# Designing a minibinder against a Variovorax DUF1488 protein

The binder covers a patch of strands, loops and a short stretch of helix on its target, a DUF1488 family protein from Variovorax. This surface mixes hydrophobic and charged side chains with exposed backbone.

Target sequence: MTEAIYCFDTATVRFAIYPDGPEGDRVVAEISEDPLRDLFGADGGGDTLVAAYQAHRATIDALALERHHEAPCHPVLLETHDFEMAGAHAD

Starting minibinder, 84 residues: SAPLEVNIRRDKKRGIAEVSIWNEKAKPNEPPGQHIVMSLEDGDKFAKALKKAIKKGAKTLTFTTKDGEKIVLDLSDRVRLIVN

The two are predicted to dock like this:
């Protein structure tokens, strides 16, 4: 049972975050398959990408929430660069 | 766009179908997404059953795989179905 799906057209995992808690509004976010493979250990098809998201959900959801708070009107799409260390961001 | 999205993808190398279901209108206490792995045979049967239900204007579809996994879909609104 997952709250996330793999989106074949965009090569992303789509998931939901809840900025106002589990009873609040749902915000849809996505993470590219690249960080799931490169950073979170996914090694197969869509089911393994969803599993990698779930195994690291606390980290991924927290970053998605941060991005949502920074730009509430922008879609959240996490890429590998979003997981770079804090303070090394002025490129 | 349709509030219910269903994508059925055949993976011949693994001999499976991957089914992605996203319900934009899921209640806050319901998961909006389901990602399900089933046999190619079950995937074909599911695709056929869903296409038939949409064409008939059915309000729900219940589908059960050979392994006993149950999928319940609310078809009362628009449905976007992609089969690859």
């Amino acid at each position: 049972m997952t709250e996330a799906i793999y989106c074949f057209d965009t090569a992303t995992v789509r998931f939901a975050i809840y900025p106002d808690g589990p009873e609040g509004d749902r915000v849809v976010a996505e993470i590219s398959e690249d960080p799931l493979r490169d950073l979170f250990g996914a090694d197969g098809g869509g089911d393994t990408l969803v599993a990698a998201y779930q195994a690291h959900r606390a980290t991924i959801d927290a970053l998605a929430l941060e991005r949502h708070h920074e730009a509430p009107c922008h879609p959240v799409l996490l890429e590998t660069h979003d997981f770079e260390m804090a303070g090394a961001h002025a490129d | 766009s349709a509030p219910l999205e269903v994508n059925i993808r055949r993976d011949k190398k693994r001999g499976i179908a991957e089914v992605s279901i996203w319900n934009e209108k899921a209640k806050p206490n319901e998961p909006p997404g389901q990602h399900i792995v089933m046999s190619l045979e079950d995937g074909d049967k599911f695709a056929k059953a869903l296409k038939k239900a949409i064409k008939k204007g059915a309000k729900t579809l219940t589908f059960t795989t050979k392994d006993g996994e149950k999928i319940v879909l609310d078809l009362s609104d628009r449905v976007r179905l992609i089969v690859n």

All structures here are computed, and every ranking comes from a prediction of the interface, with no binding measured. Each design is made from, and compared with, the best so far, called the working design. Substitutions always refer to the binder.

1. Glu5→Gln changes a first-strand residue that forms a salt bridge with target Arg14, and Lys27→Trp changes a loop residue that grazes target Arg26. The design ranks far worse. No reliable binding pose emerges, and either the lost charge pair or the bulky new ring could be responsible.

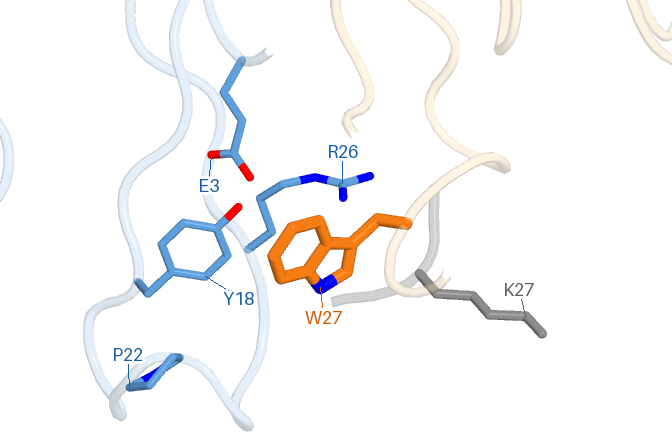
Lys27→Trp near target Glu3, Tyr18, Pro22 and Arg26, with the old side chain gray, the new one orange and target residues blue. In every panel, a dashed line is a polar contact in that particular model; a bond that most other predictions lack is treated as absent in the text.

2. Asn7→Asp, Ile21→Val, Trp22→Glu and Gly33→Phe come together. Trp22, on the binder's second strand, rests against target Ile5, Arg14, Phe15 and Val28, while the others make only glancing contacts. The result ranks far worse, with no dependable placement. Putting a carboxylate into a largely hydrophobic site is a plausible cause, though the substitutions cannot be separated.

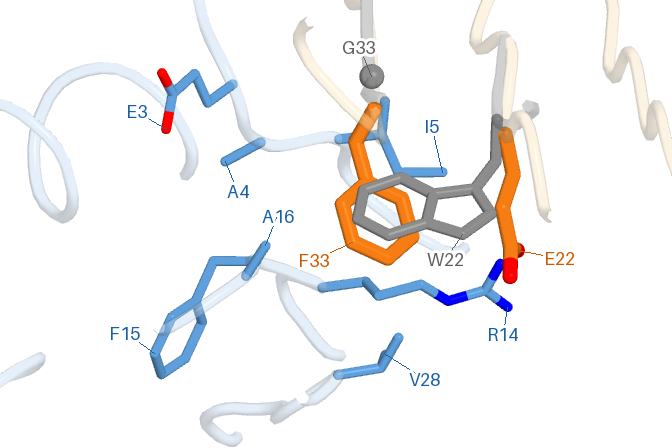
Trp22→Glu and Gly33→Phe, overlaid on the earlier pose, near target Ile5, Arg14, Phe15 and Val28.

3. Pro32→His alters a loop residue lying against target Arg26, and Gly33→Lys alters its third-strand neighbor, which skims target Thr2 through Ile5. This pair ranks far worse, and its pose is uncertain. Proline restricts the backbone and glycine permits unusual bends, so replacing both may distort the entry into the strand.

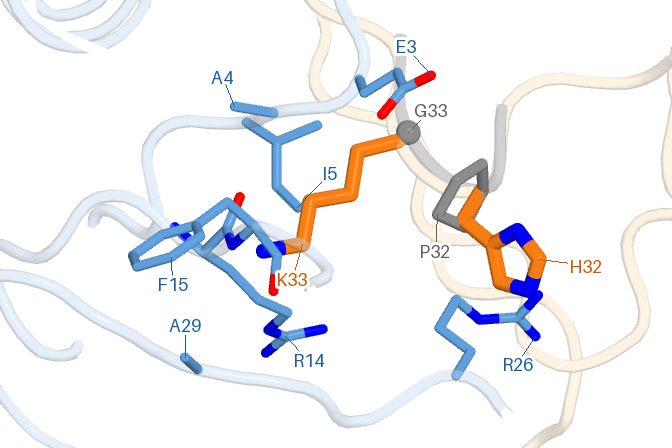
Pro32→His and Gly33→Lys, overlaid on the earlier pose, near target Glu3, Ile5 and Arg26.

4. Gly33→Tyr, alone, adds a ring where the binder passes the target's first few residues. It ranks far worse. The complex can no longer be modelled with confidence, which suggests that this close approach leaves no room for a large side chain.

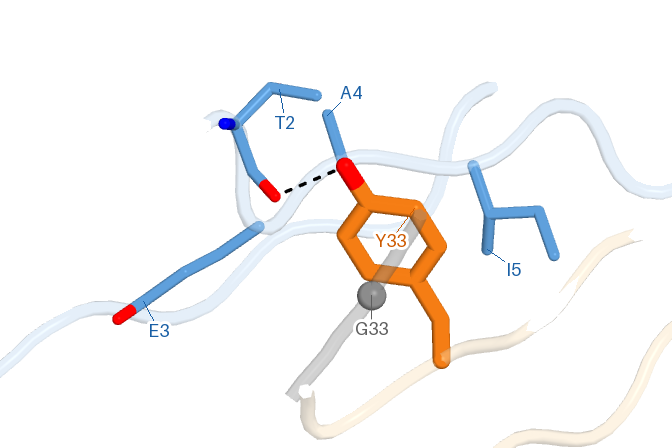
Gly33→Tyr beside target Thr2, Glu3, Ala4 and Ile5.

5. His35→Phe is paired with Ile82→Leu. On the binder's third strand, His35 contacts target Ile5, Tyr6, Gly46, Asp47 and Val50 and hydrogen bonds to the Tyr6 backbone; on its sixth, Ile82 brushes target Asp9. The pair ranks better and becomes the working design. Phe35 gives up the hydrogen bond but keeps most of the packing, and Leu82 settles against target Phe8 and Asp9. Binder Asn7 and Asn84 also meet Phe8, and binder Arg80 gains a salt bridge to Asp9, while binder Glu18 and Val37 lose their packing against target Phe8 and Asp47, respectively. A nonpolar ring probably suits target Ile5 and Val50, and the closer fit around Phe8 may contribute.

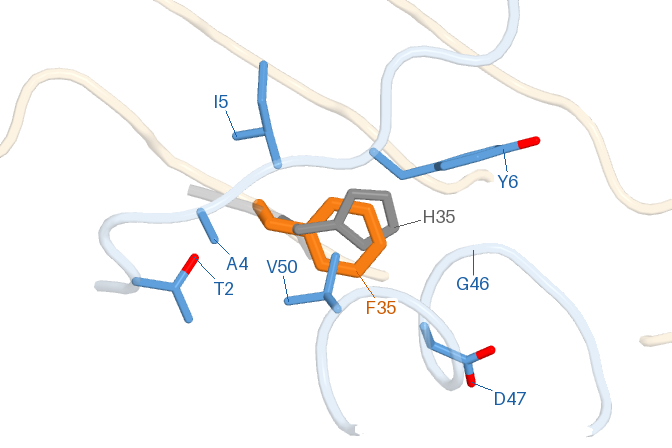
His35→Phe among target Ile5, Tyr6, Gly46, Asp47 and Val50.

6. Gly33→Asn replaces the glycine near target Thr2, Glu3 and Ile5, while Phe35→Ile replaces the ring lying between target Ile5 and the helix bearing Val50. The ranking is far worse, and no clear pose is found. Crowding at position 33 is possible, as is a poor fit of branched isoleucine where a flat ring sat.

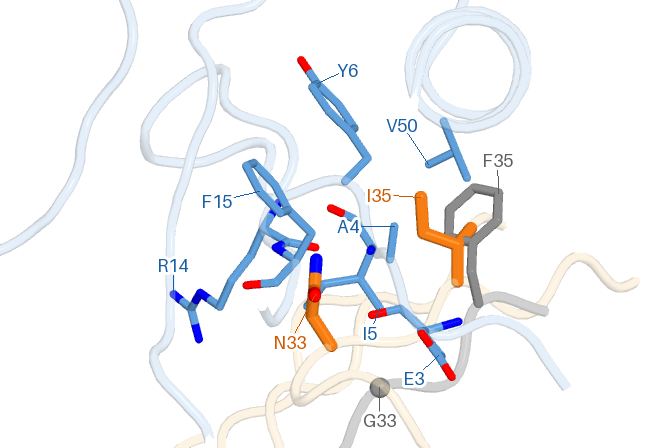
Phe35→Ile and Gly33→Asn, overlaid on the earlier pose, near target Glu3, Ile5, Tyr6 and Val50.

7. Arg80→His changes the sixth-strand residue that pairs with target Asp9. The design ranks worse. Histidine makes no lasting target contact, probably because it is too short and mostly uncharged. Binder Leu82 and Glu18 also lose packing against target Asp9 and Gly46, respectively, although Phe35 picks up target Tyr6.

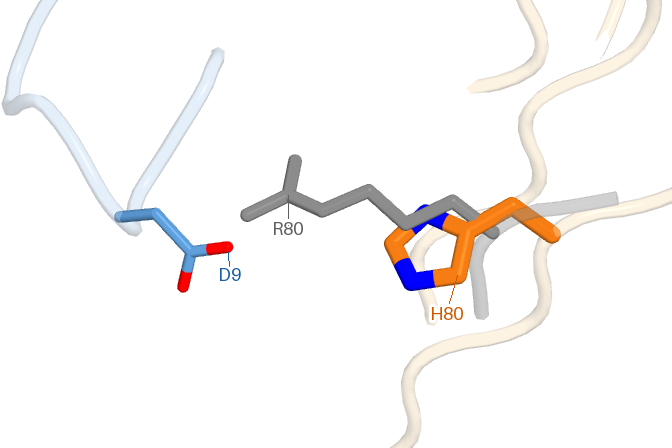
Arg80→His beside target Asp9.

8. Asn29→Gly removes a loop side chain that has no consistent contact with the target. The ranking is essentially unchanged, and the working design keeps Asn29. Glycine only grazes target Met1 and Pro22, so this position seems peripheral.

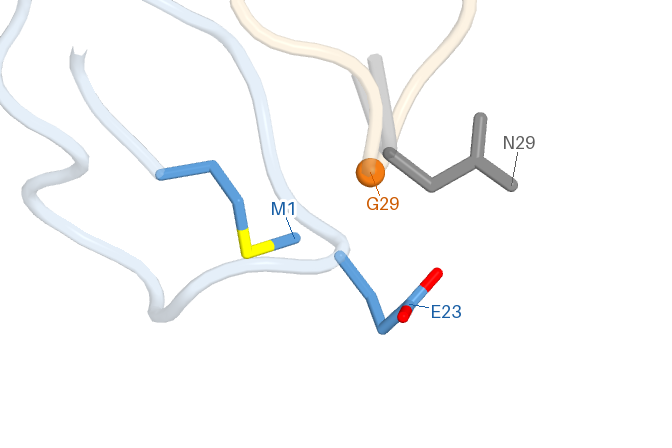
Asn29→Gly near target Met1 and Glu23.

9. Asn7→Tyr, Arg9→Val, Glu18→Gln and Gln34→Ser span three binder strands. Asn7 touches target Phe8, Arg9 touches target Tyr6 and Phe8, Glu18 hydrogen bonds to the backbone of target Gly46 and Asp47, and Gln34 meets target Met1. Together they rank far worse, leaving the binder without a credible pose. Weaker hydrogen bonding at the helix or disturbed packing around Phe8 could explain it.

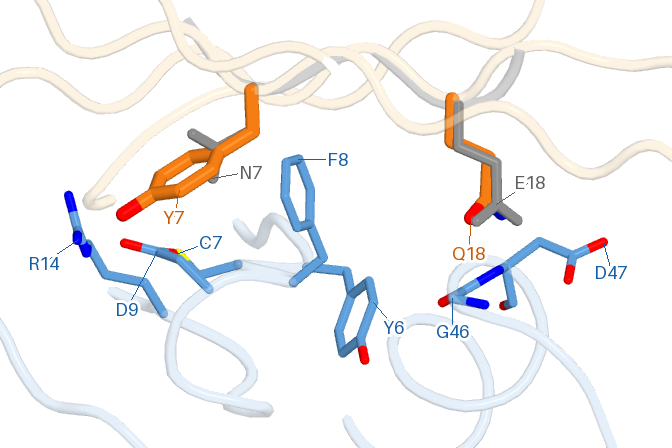
Asn7→Tyr and Glu18→Gln, overlaid on the earlier pose, near target Phe8, Asp9, Gly46 and Asp47.

10. Glu5→Thr replaces the partner of target Arg14, and Phe35→Asn replaces the ring against target Ile5, Gly46, Asp47 and Val50. This design ranks far worse. Thr5 hardly reaches the arginine, Asn35 trades the packing for a hydrogen bond to the backbone of target Ala4, and binder Glu18 loses its hold on the helix. The new bond apparently cannot offset those losses.

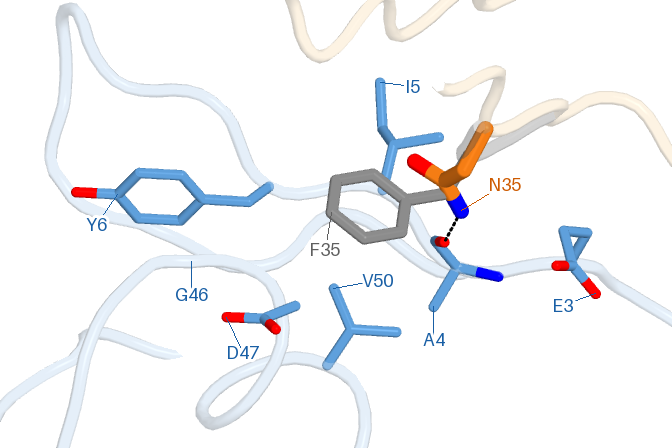
Phe35→Asn near target Ala4, Ile5, Gly46, Asp47 and Val50.

11. Trp22→Val puts a smaller hydrophobic residue where the tryptophan spans target Ile5, Arg14, Phe15 and Val28. The substitution ranks far worse, with no trustworthy pose. Being nonpolar seems insufficient here: the site probably needs the reach and broad face of the indole ring.

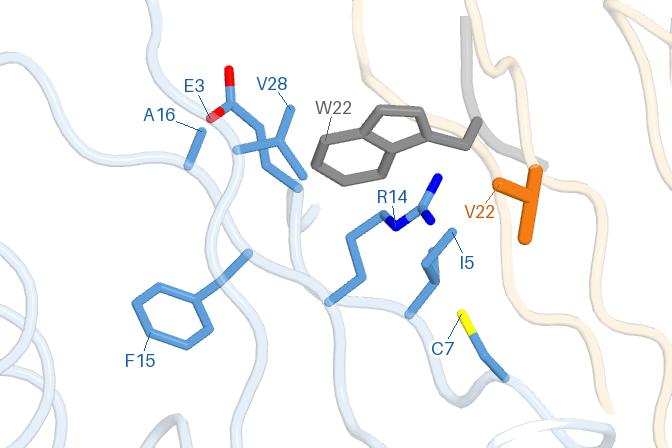
Trp22→Val among target Ile5, Arg14, Phe15 and Val28.

12. Arg14→Val, Asn29→Ser, Glu30→Ile and Arg80→Asp are combined. Binder Arg14 and Arg80 form salt bridges with target Asp47 and Asp9, respectively, while Asn29 and Glu30 make little or no contact. The combination ranks far worse and cannot be placed reliably. The likeliest reason is electrostatic, since both positive partners disappear and Asp80 could repel target Asp9.

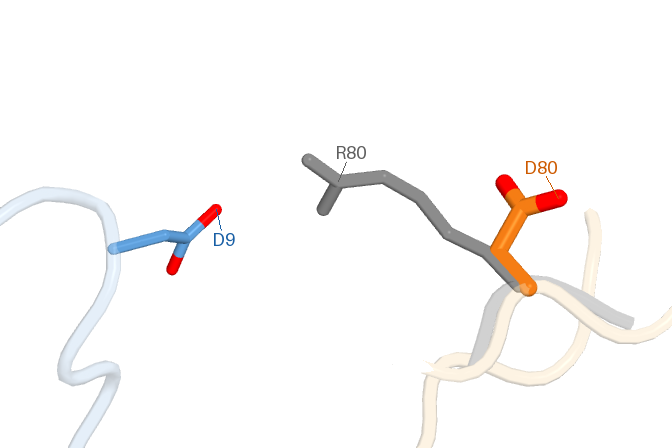
Arg80→Asp, overlaid on the earlier pose, beside target Asp9.

13. Glu18→Ile, Pro31→Leu, Gly33→Ser and Leu82→Glu arrive together. Glu18 bonds to the backbone of the target helix, Pro31 and Gly33 skim the target's N-terminal stretch, and Leu82 lies against target Phe8 and Asp9. The design ranks far worse, its pose unresolved. Isoleucine's side chain cannot hydrogen bond, and Glu82 would bring like charge toward Asp9; either may contribute.

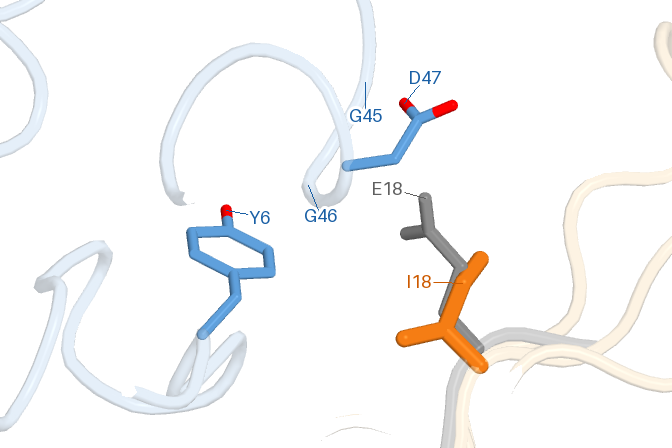
Glu18→Ile, overlaid on the earlier pose, near target Tyr6, Gly45, Gly46 and Asp47.

14. Phe35→His restores the original residue at the site facing target Ile5, Gly46, Asp47 and Val50, with binder Leu82 retained. It ranks far worse. Histidine now packs only against Asp47 and Val50, without its earlier backbone hydrogen bond. This isolates Phe35 as important to the working design, probably through better nonpolar packing.

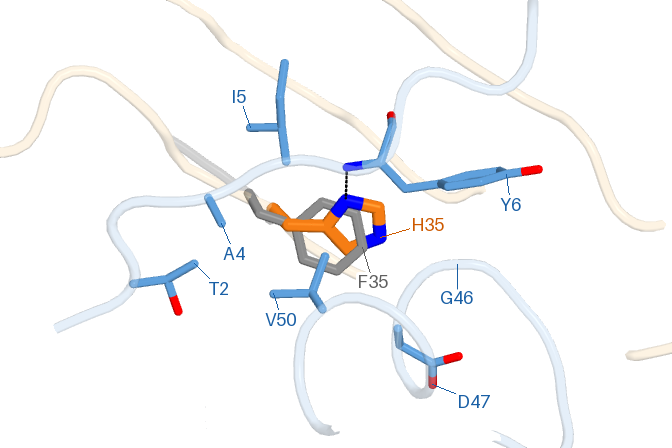
Phe35→His among target Ile5, Tyr6, Gly46, Asp47 and Val50.

15. Glu30→Asp shortens an acidic loop residue in faint contact with target Arg26. The design ranks about level and is not carried forward. Aspartate keeps both the charge and the faint contact, which likely explains the tie.

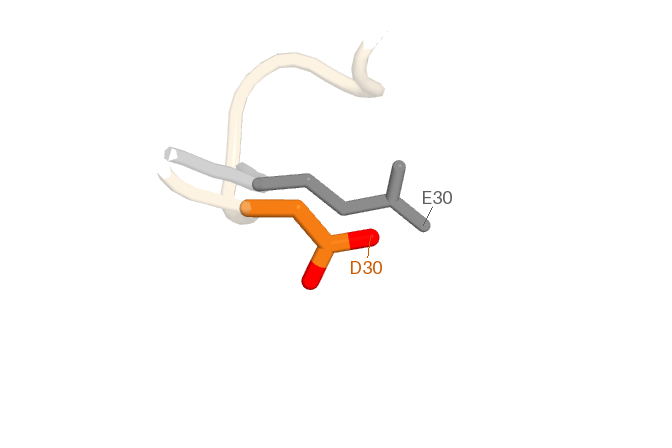
Glu30→Asp, with no target residue close enough to draw.

16. Arg80→Lys changes the positive group in the salt bridge to target Asp9. This ranks better, and Lys80 enters the working design. The bridge persists, so the contacts do not explain the gain, though lysine has the charge and reach that histidine lacks.

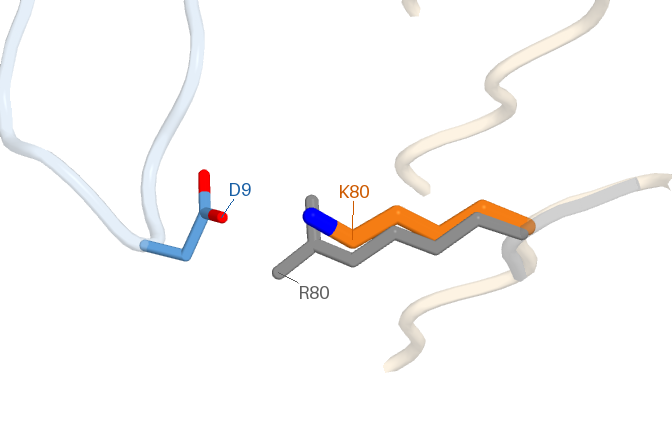
Arg80→Lys beside target Asp9.

17. Ala2→Pro, Asn7→Lys and Arg9→His accompany the reversal Lys80→Arg. Ala2 has no steady contact, Asn7 touches target Phe8 and hydrogen bonds to target Asp9, Arg9 lies against target Tyr6 and Phe8, and Lys80 pairs with Asp9. The design ranks better, and all four substitutions are kept. Lys7 packs along target Cys7, Phe8 and Asp9 and forms a salt bridge with Asp9, despite sitting near target Arg14. His9 retains the aromatic contacts, Pro2 stays off the interface, Arg80 only brushes Asp9, and binder Phe35 adds target Tyr6. Lys7 may help by combining charge pairing with packing, but its effect is not isolated.

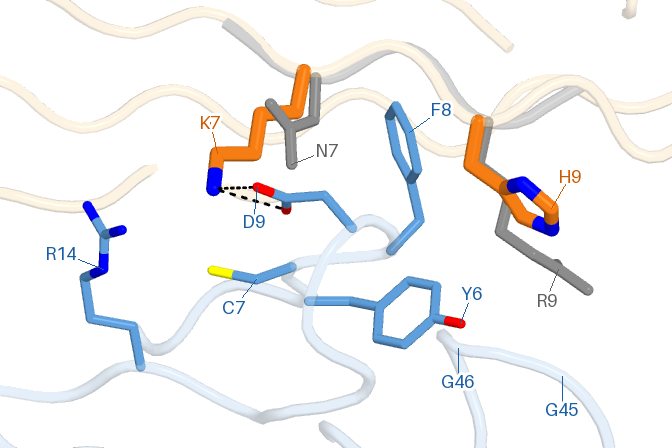
Asn7→Lys and Arg9→His near target Tyr6, Cys7, Phe8, Asp9 and Arg14.

Design 17 is the best overall, ranking far better than the start with a confidently predicted interface. It carries Ala2→Pro, Asn7→Lys, Arg9→His, His35→Phe and Ile82→Leu.

Final sequence: SPPLEVKIHRDKKRGIAEVSIWNEKAKPNEPPGQFIVMSLEDGDKFAKALKKAIKKGAKTLTFTTKDGEKIVLDLSDRVRLLVN

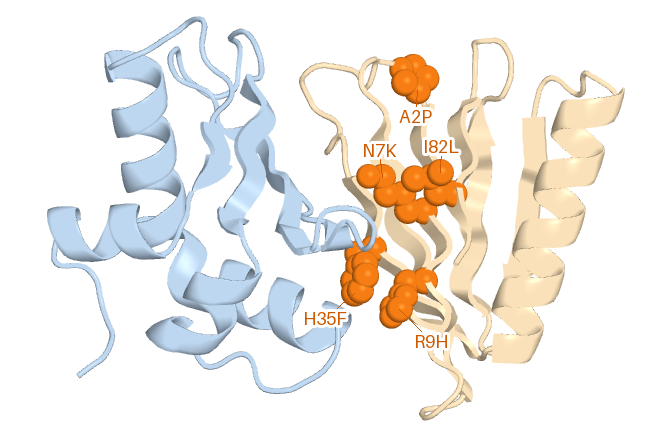
The final complex, with the target pale blue, the binder pale orange and side chains that differ from the start as orange spheres.

For this target, the predictions favor aromatic rings around target Ile5: binder Trp22 reaching toward target Phe15 and Val28, and binder Phe35 toward target Val50. Single substitutions support both. In the best model, target Phe8 is also covered, by binder Lys7, His9, Leu82 and Asn84.

Around that core, the predictions favor a long, positive side chain for target Asp9, supplied from binder position 80 or 7. The best model also pairs binder Glu5 with target Arg14, binder Arg14 with target Asp47, and binder Glu18 with the helix backbone, although these residues are only ever changed alongside others. Hydrogen bonds from binder Ser20 to the target Tyr6 backbone, and from the backbone of binder Glu24 and Ala26 to target Arg26, remain untested.

The rankings argue against shrinking the aromatic rings, making position 35 polar, or leaving target Asp9 without a positive partner. Acidic residues facing Asp9 also look risky. Binder Gly33 is best left alone, since every design replacing it ranks far worse, though only tyrosine is tried singly. Binder loop positions 29 and 30 accept modest changes with little effect on predicted binding.